Designing a small binder for a staphylococcal response regulator

A helical surface that mixes aliphatic side chains with charged ones poses a chemical problem. A binder must cover the nonpolar groups, yet any polar group it buries along the way loses water and needs a new partner. This was the situation on a LytR/AlgR family response regulator transcription factor from Staphylococcus aureus, approached here with a 63-residue minibinder. All structures and effects on binding below were a prediction model's estimates, and none was measured.

Target sequence: DLQLNTPLTDFIILLYFFNVSQVAAMDFIFKDDPAELRTRIIDCLETAHTRLQLLSKDNSVETIELKRGSNSVYVQYDDIMFFESSTKSHRLIAHLDNRQIEFYGNLKELSQLDDRFFRCHNSFVVNRHNIESIDSKERIVYFKNKEHCYASVRNVKKI

Starting binder: SPRAERRRALRMLLAPIIKILRAANGGKESDEEIAEEIMDMVKETSFSPEDKEMMRELLKELL

The two are predicted to dock like this:
Amino acid sequence: DLQLNTPLTDFIILLYFFNVSQVAAMDFIFKDDPAELRTRIIDCLETAHTRLQLLSKDNSVETIELKRGSNSVYVQYDDIMFFESSTKSHRLIAHLDNRQIEFYGNLKELSQLDDRFFRCHNSFVVNRHNIESIDSKERIVYFKNKEHCYASVRNVKKI
Amino acid sequence: SPRAERRRALRMLLAPIIKILRAANGGKESDEEIAEEIMDMVKETSFSPEDKEMMRELLKELL
């Protein structure tokens, strides 16, 4: 009863998080929009992954809230390869290992969060921690998940 | 143990997802189809391969 920092406490917090999300999701029109249901479940799973890391006493993990309008997804900084501008106004795309998440934001603010986030191009902010290689001649940045983006002539050497 | 607590947390995560999918499908999907659908969604997340495999094993128990 004096175990204030036990894994059981962390587990109870996780259960409360998911119970609240579950109740909110049940007000959602699941049977009429299967693609949105799928997206909301994956968002919840991603946030659960992030929460489990935060609740670990062994880690101090930097995270970002990606606001999608009706919900938010909480993602660890280093689960993101890069950000790019969307064709939609005021929206960006975060590129994770196996997924792309569209959210409201702007690239300048993202580049100011941490030195790892560098504005390498008008349309891209890279996470330096997830760069696998850079082709300086062609100005292509390659990431651990095998995606790539581009750097401007002005910025490629500053990465 | 920390591993047992992590397994319990993942189990508590998966149980309500199963219920949601059964309700959304109207009960038409088999347990195997539900497990496959959940694992297809899990593959898109940032969970480690070890956690993804643990979730696969948990689905065999839950379904």

In the starting model, Leu13, Ile17, Ile20 and Leu21 of the binder's first helix covered target Leu37, Ile41, Leu45 and Ala48. On its second helix, Met41 lay against target Arg38, Ile41 and Ile42, while Glu44 formed a salt bridge with that arginine. The following loop, Thr45 through Phe47, met the target around Leu45, Glu46 and His49. Each mutant was made from the running best and compared with it. Residues below belong to the binder unless marked as the target's.

The mutant p.Pro16Val/p.Val42Ala/p.Glu44Lys was predicted to be harmless. Position 16 made no steady contact either way, and position 42 only grazed target Leu45. Lys44 gave up the salt bridge to target Arg38 but still rested on target Ile42, suggesting that this ion pair was dispensable. With no net gain, the starting design remained the running best.

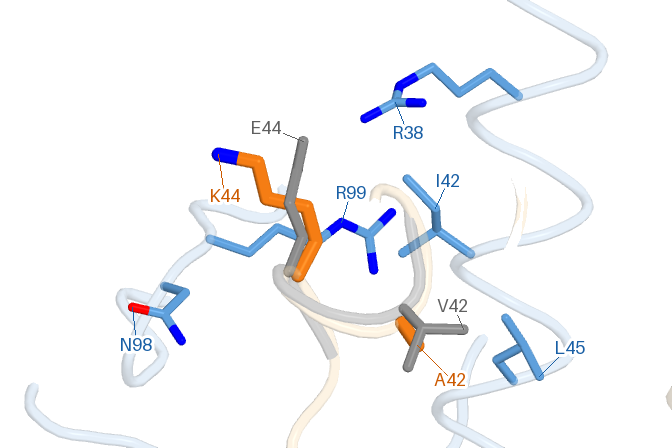
The changes p.Glu44Lys and p.Val42Ala near target Arg38, Ile42 and Leu45, with old side chains gray, new ones orange and target residues blue. Here and below, any dashes link polar atoms that lie close in one sampled model; only those that persist from model to model count as bonds in the text.

With p.Lys43Val, predicted binding was about the same, and the change was not kept. Lys43, in the second helix, had hydrogen-bonded to target Asn98 through its backbone, and valine preserved that bond.

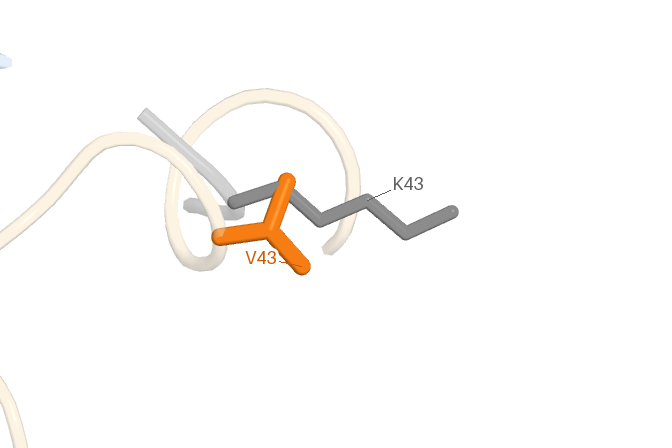
The change p.Lys43Val, with no target residue near enough to draw.

The change p.Lys43Ala was predicted to be harmless and was set aside. The bond to target Asn98 survived with only a methyl group as the side chain. A main-chain interaction often leaves the side chain free to vary.

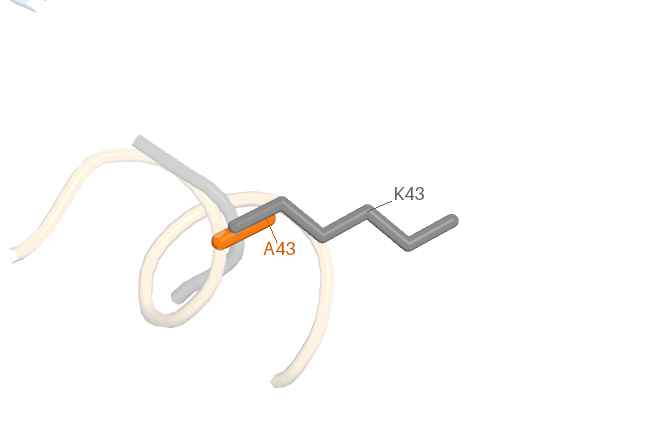
The change p.Lys43Ala, with no target residue close enough to appear.

For p.Arg6Lys, predicted binding was essentially unchanged. Arg6, early in the first helix, had only brushed target Leu52 and Gln53, and lysine made no steady contact. There was apparently little to lose, and arginine stayed.

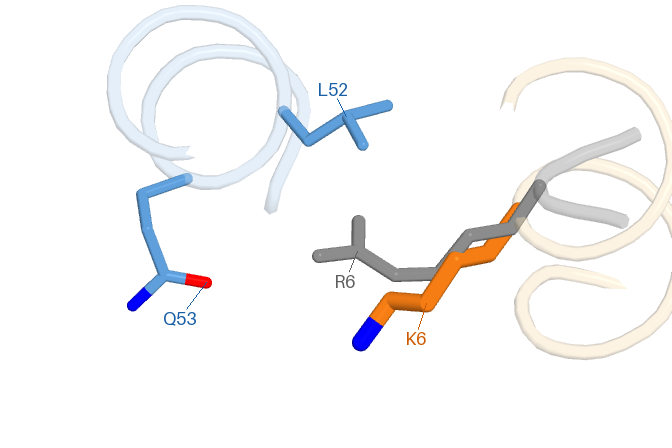
The change p.Arg6Lys beside target Leu52 and Gln53.

The change p.Leu13Glu was predicted to be helpful. Leucine had lain against target Leu45 and Ala48. Glutamate gave up the first contact, kept the second and formed a salt bridge with target Arg51, while Leu10 settled onto target Leu52. Glutamate plausibly suited this border of the nonpolar patch because its methylene groups could cover the alanine while its carboxylate reached the arginine. This mutant became the running best.

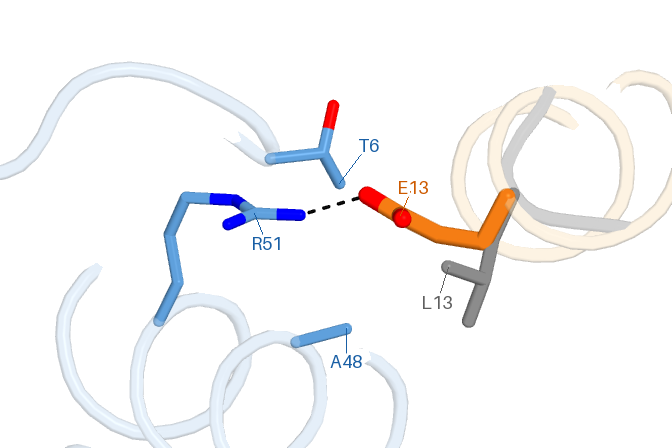
The change p.Leu13Glu near target Ala48 and Arg51, with the old binder laid onto the new pose.

Predicted binding held level in p.Ile20Met/p.Glu44Leu/p.Phe47Tyr, which was not adopted. Met20 touched target Val23 and Met26 in place of Leu37. Leu44 lost the salt bridge but lay against target Ile42, Asn98 and Arg99. Tyr47 hydrogen-bonded to the target backbone at Leu45 and His49, yet lost phenylalanine's contacts with target Ala48 and Leu52. Gains and losses may have cancelled.

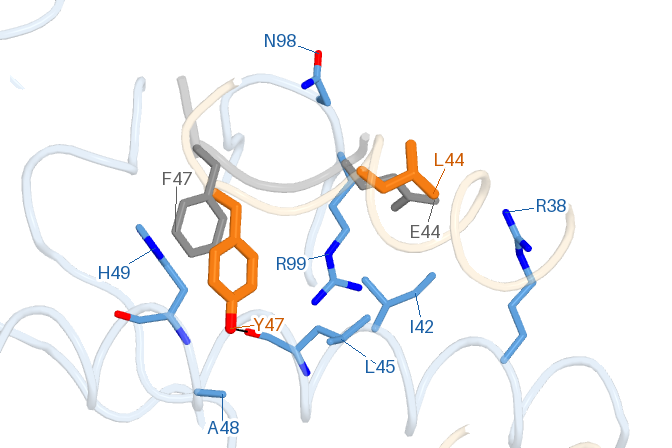
The changes p.Phe47Tyr and p.Glu44Leu among target Arg38, Ile42, Leu45, His49 and Arg99.

The mutant p.Leu10Arg/p.Lys19Arg/p.Glu44Lys was predicted to be harmful and was dropped. Arg10 barely reached target Leu52, which leucine had covered, and Lys44 again lacked the bridge to target Arg38. Arg19 found a new salt bridge with target Asp10, but the binder shifted and Glu13 parted from target Arg51. A new ion pair evidently did not guarantee a better interface, though no single change could be blamed.

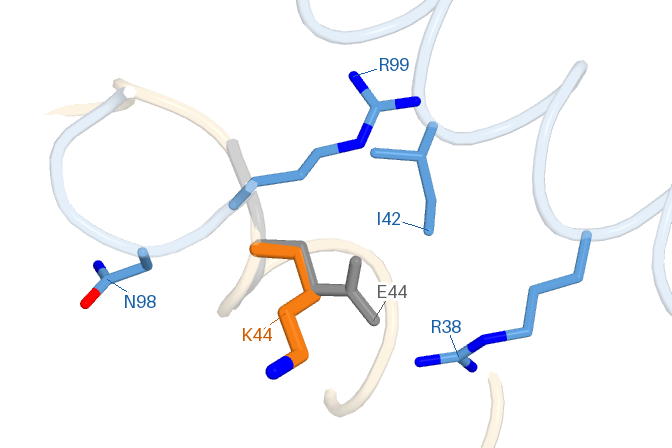
The change p.Glu44Lys near target Arg38, Ile42, Asn98 and Arg99.

The change p.Asp40Glu made no appreciable difference to predicted binding, so aspartate stayed. Both acids, on the second helix, only skimmed target Arg38. The extra methylene did not turn proximity into a salt bridge.

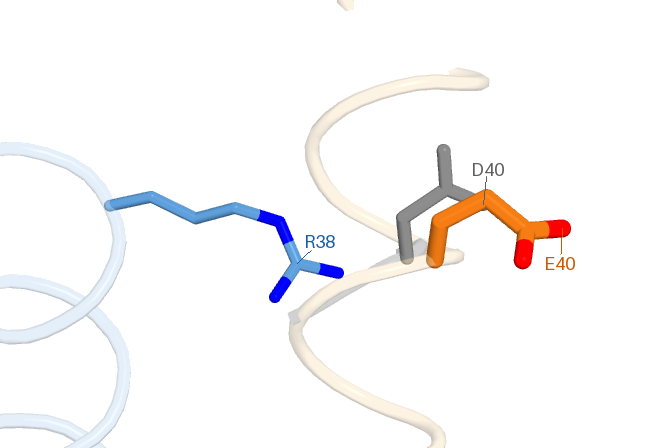
The change p.Asp40Glu beside target Arg38.

With p.Glu13Asp, predicted binding was weaker. Glutamate had covered target Ala48 and paired with target Arg51, whereas aspartate hardly touched either. Since the charge was the same, the likely cause was lost reach, and glutamate was retained. One methylene could thus matter at an engaged position and be immaterial at a peripheral one.

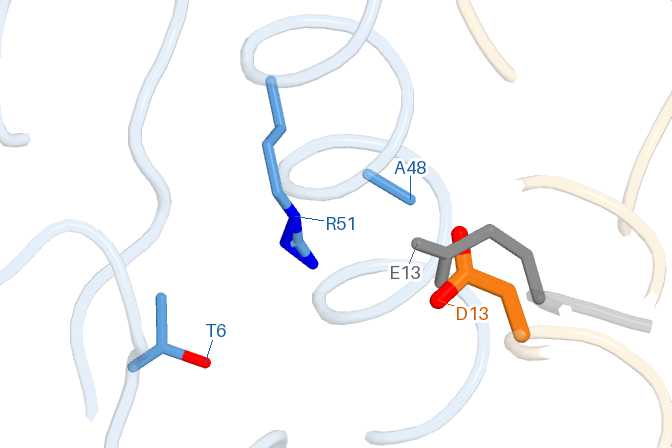
The change p.Glu13Asp near target Ala48 and Arg51.

The combination p.Leu10Phe/p.Glu13Leu/p.Lys43Ser was predicted to be harmful and was not kept. Phe10 still rested on target Leu52, and Ser43 retained the backbone bond. Leu13 regained target Leu45 at the cost of the bridge to target Arg51. The result agreed with a preference for glutamate, although the other changes may have contributed.

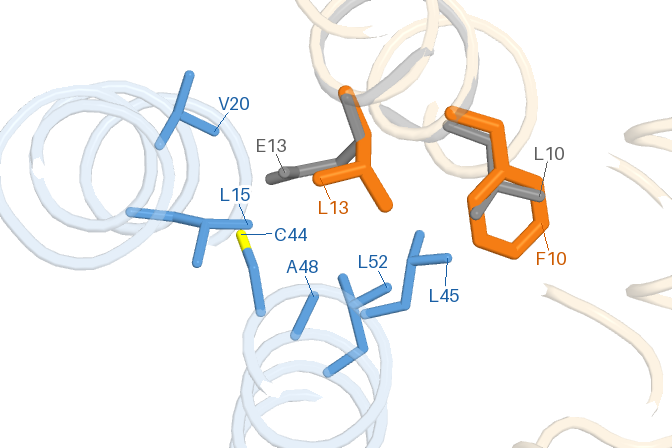
The changes p.Glu13Leu and p.Leu10Phe near target Leu45, Ala48 and Leu52, with the old binder laid onto the new pose.

For p.Pro16Gln/p.Glu44Gly/p.Phe47Trp, predicted binding was much weaker, and the mutant was discarded. No reliable bound arrangement emerged, so only the old contacts offered clues. Pro16 had no steady partner, but Glu44 had touched target Arg38 and Ile42, and Phe47 had nestled among target Leu45, Ala48, His49 and Leu52. Tryptophan may have been too bulky, or glycine may have loosened the helix.

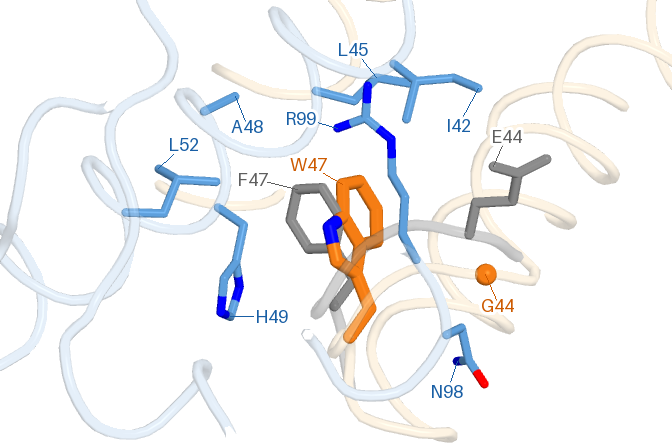
The changes p.Phe47Trp and p.Glu44Gly near target Ile42, Leu45, His49 and Leu52, with the mutant laid onto the earlier pose.

The single change p.Thr45Met was predicted to be very harmful. Threonine had sat in the loop against target Leu45, and with methionine the binder could not be placed with confidence. Perhaps the longer side chain did not fit, or the loop needed a short, branched residue to hold its shape. Threonine stayed.

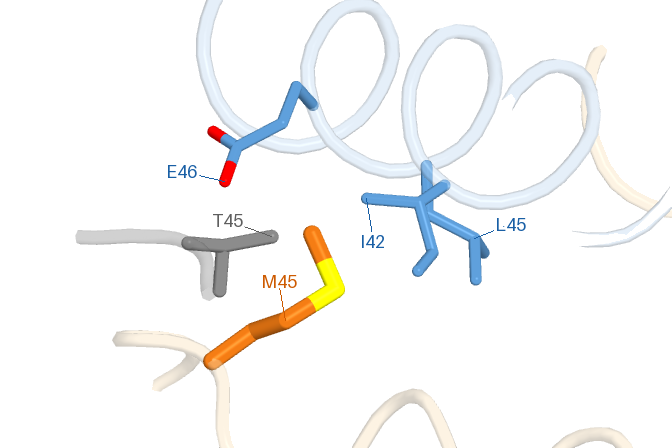
The change p.Thr45Met near target Ile42, Leu45 and Glu46.

Predicted binding was stronger with p.Glu5Pro/p.Val42Glu/p.Glu44Gln. Pro5 grazed target Leu55, where glutamate had made no steady contact, and position 42 remained marginal. Gln44 surrendered the salt bridge, kept target Ile42 and added target Arg99. Meanwhile Asp40 took over the pairing with target Arg38, Arg6 came to rest on target Leu52, and Met12 met target Tyr16. The benefit may have come from this wider adjustment and could not be assigned to one change. All three were carried forward in the new running best.

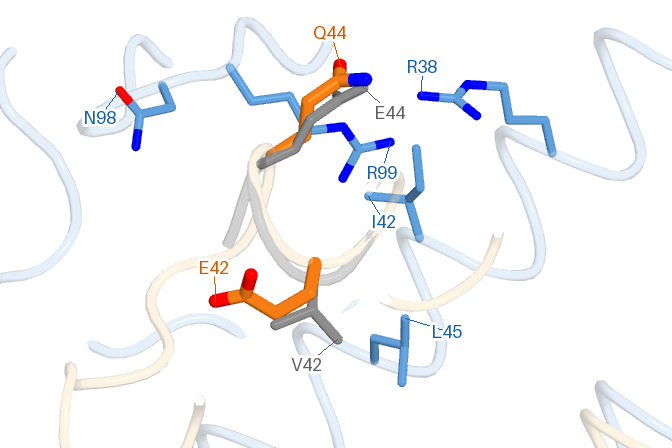
The changes p.Glu44Gln and p.Val42Glu near target Arg38, Ile42, Leu45 and Arg99.

The mutant p.Ile20Glu/p.Asp51Gln/p.Met54Ile was predicted to be very harmful and was rejected. Its position on the target was uncertain. Asp51 and Met54, in the third helix, had been only at the fringe of the interface, whereas Ile20 had contacted target Val23 and Leu37. Placing a carboxylate between those nonpolar groups was the likeliest problem, though it was not tested alone.

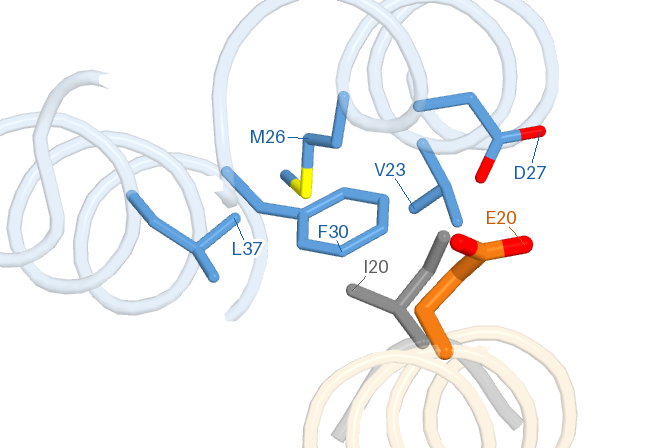
The change p.Ile20Glu near target Val23, Met26, Asp27 and Leu37, with the mutant laid onto the earlier pose.

With p.Leu10Lys/p.Met41Gln/p.Glu42Leu, predicted binding fell sharply, and the running best stood. No dependable complex was obtained. Leu10 and Glu42 had made only glancing contacts in this background, but Met41 had lain against target Arg38, Ile41 and Ile42. Glutamine has a similar length, yet its amide is costly to bury, which may explain the loss.

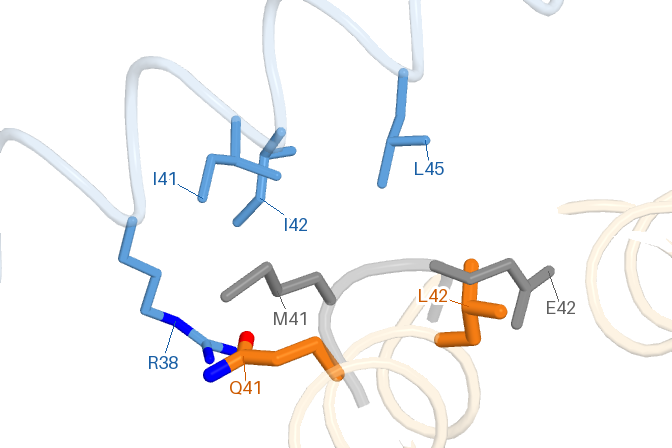
The changes p.Met41Gln and p.Glu42Leu near target Arg38, Ile41, Ile42 and Leu45, with the mutant laid onto the earlier pose.

The changes p.Pro5Arg/p.Met12Ala/p.Gln44Glu together were predicted to be very harmful and were not retained. Arg5 skimmed target Leu55 as proline had, but Ala12 no longer reached target Tyr16. Glu44 recovered its bridge to target Arg38 and lost contact with target Arg99. A hydrogen bond that Glu13 made to target Asn19 in the running best also vanished. The restored ion pair apparently could not offset the rest.

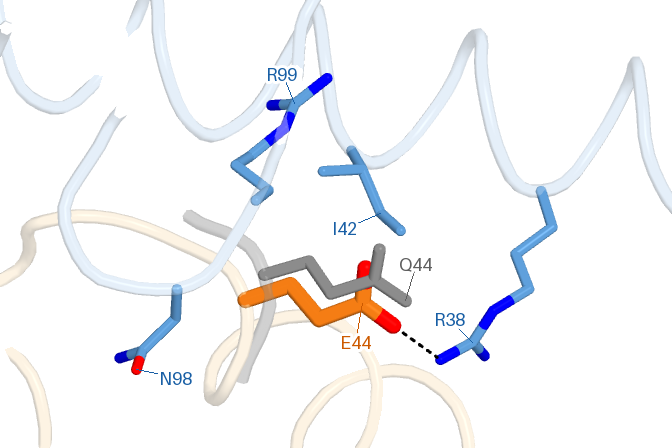
The change p.Gln44Glu among target Arg38, Ile42, Asn98 and Arg99.

Predicted binding was far weaker for p.Pro16Phe/p.Leu21Val/p.Ala24Arg, which was set aside. Pro16 had by then been resting on target Val23, whereas Phe16 only brushed target Phe17. The shorter Val21 nearly lost target Ile41. Arg24 gained contact with target Leu37, but Ile20 left target Val23 and Glu13 lost its bond to target Asn19. The first helix seemed to fit less closely overall.

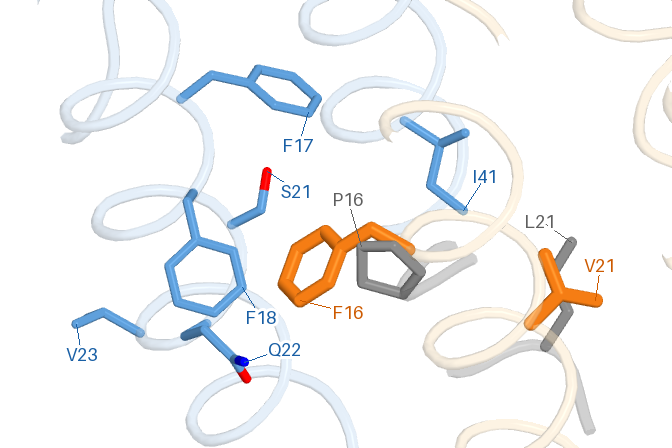
The changes p.Pro16Phe and p.Leu21Val near target Phe17, Val23 and Ile41.

The mutant p.Glu13Leu/p.Ile20Thr/p.Lys43Ala was predicted to be strongly harmful and was discarded. Leu13 touched target Leu45 and Ala48 but could not bond to target Asn19 or Arg51. Thr20 kept target Leu37 and lost target Val23, and the binder shifted. Ala43 retained its backbone bond and had been tolerated alone, so suspicion fell on the other two changes.

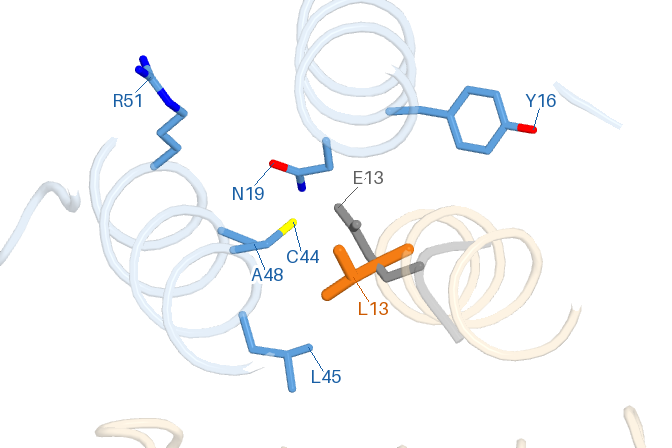
The change p.Glu13Leu near target Asn19, Leu45, Ala48 and Arg51.

For p.Leu21Met/p.Lys43Ala/p.Asp51Ser, predicted binding was much weaker, and the changes were not kept. No trustworthy placement was found. Leu21 had rested on target Ile41, Lys43 had bonded through its backbone, and Asp51 had hardly touched the target. Methionine may have fitted poorly, or Asp51 may have supported the binder's own fold. The contacts did not settle the matter.

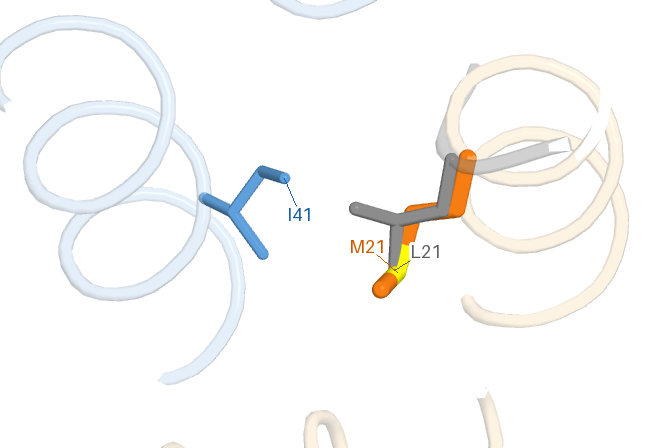
The change p.Leu21Met beside target Ile41, with the mutant laid onto the earlier pose.

The best design overall was p.Glu5Pro/p.Leu13Glu/p.Val42Glu/p.Glu44Gln. Its interface was modelled with confidence, and its predicted binding was stronger than that of the starting binder.

Final binder: SPRAPRRRALRMELAPIIKILRAANGGKESDEEIAEEIMDMEKQTSFSPEDKEMMRELLKELL

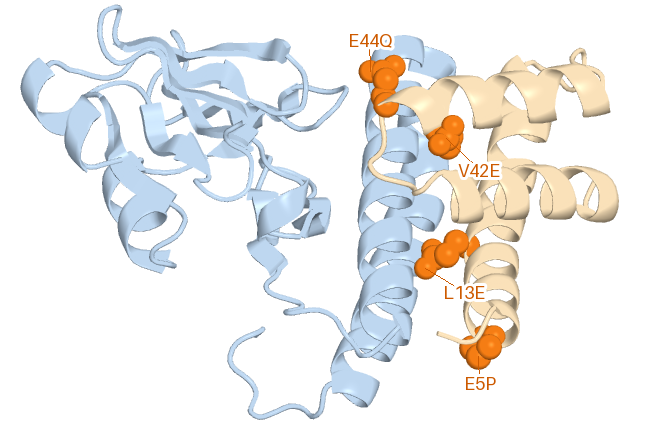
The whole final complex, with the target pale blue, the binder pale orange and side chains that differ from the start as orange spheres.

The predictions favored a nonpolar center, with Ile17, Ile20, Leu21, Met41 and Phe47 covering target Val23, Leu37, Ile41, Ile42, Leu45 and Ala48. At its border they favored glutamate at position 13, long enough to reach target Arg51 and Asn19. In the loop they preferred threonine to methionine at position 45, next to Ser46 and its hydrogen bonds with target Glu46. Position 43 contributed its backbone and tolerated different side chains. Position 44 did not need a negative charge, and in the best design Gln44 lay against target Ile42 and Arg99 while Asp40 paired with target Arg38.

The clearest changes to avoid were shortening Glu13 and replacing Thr45 with methionine. On the less certain evidence of combined changes, the predictions also argued against polar residues at positions 20 and 41, replacing Leu21, trimming Met12, and putting large aromatic groups in place of Pro16 or tryptophan in place of Phe47.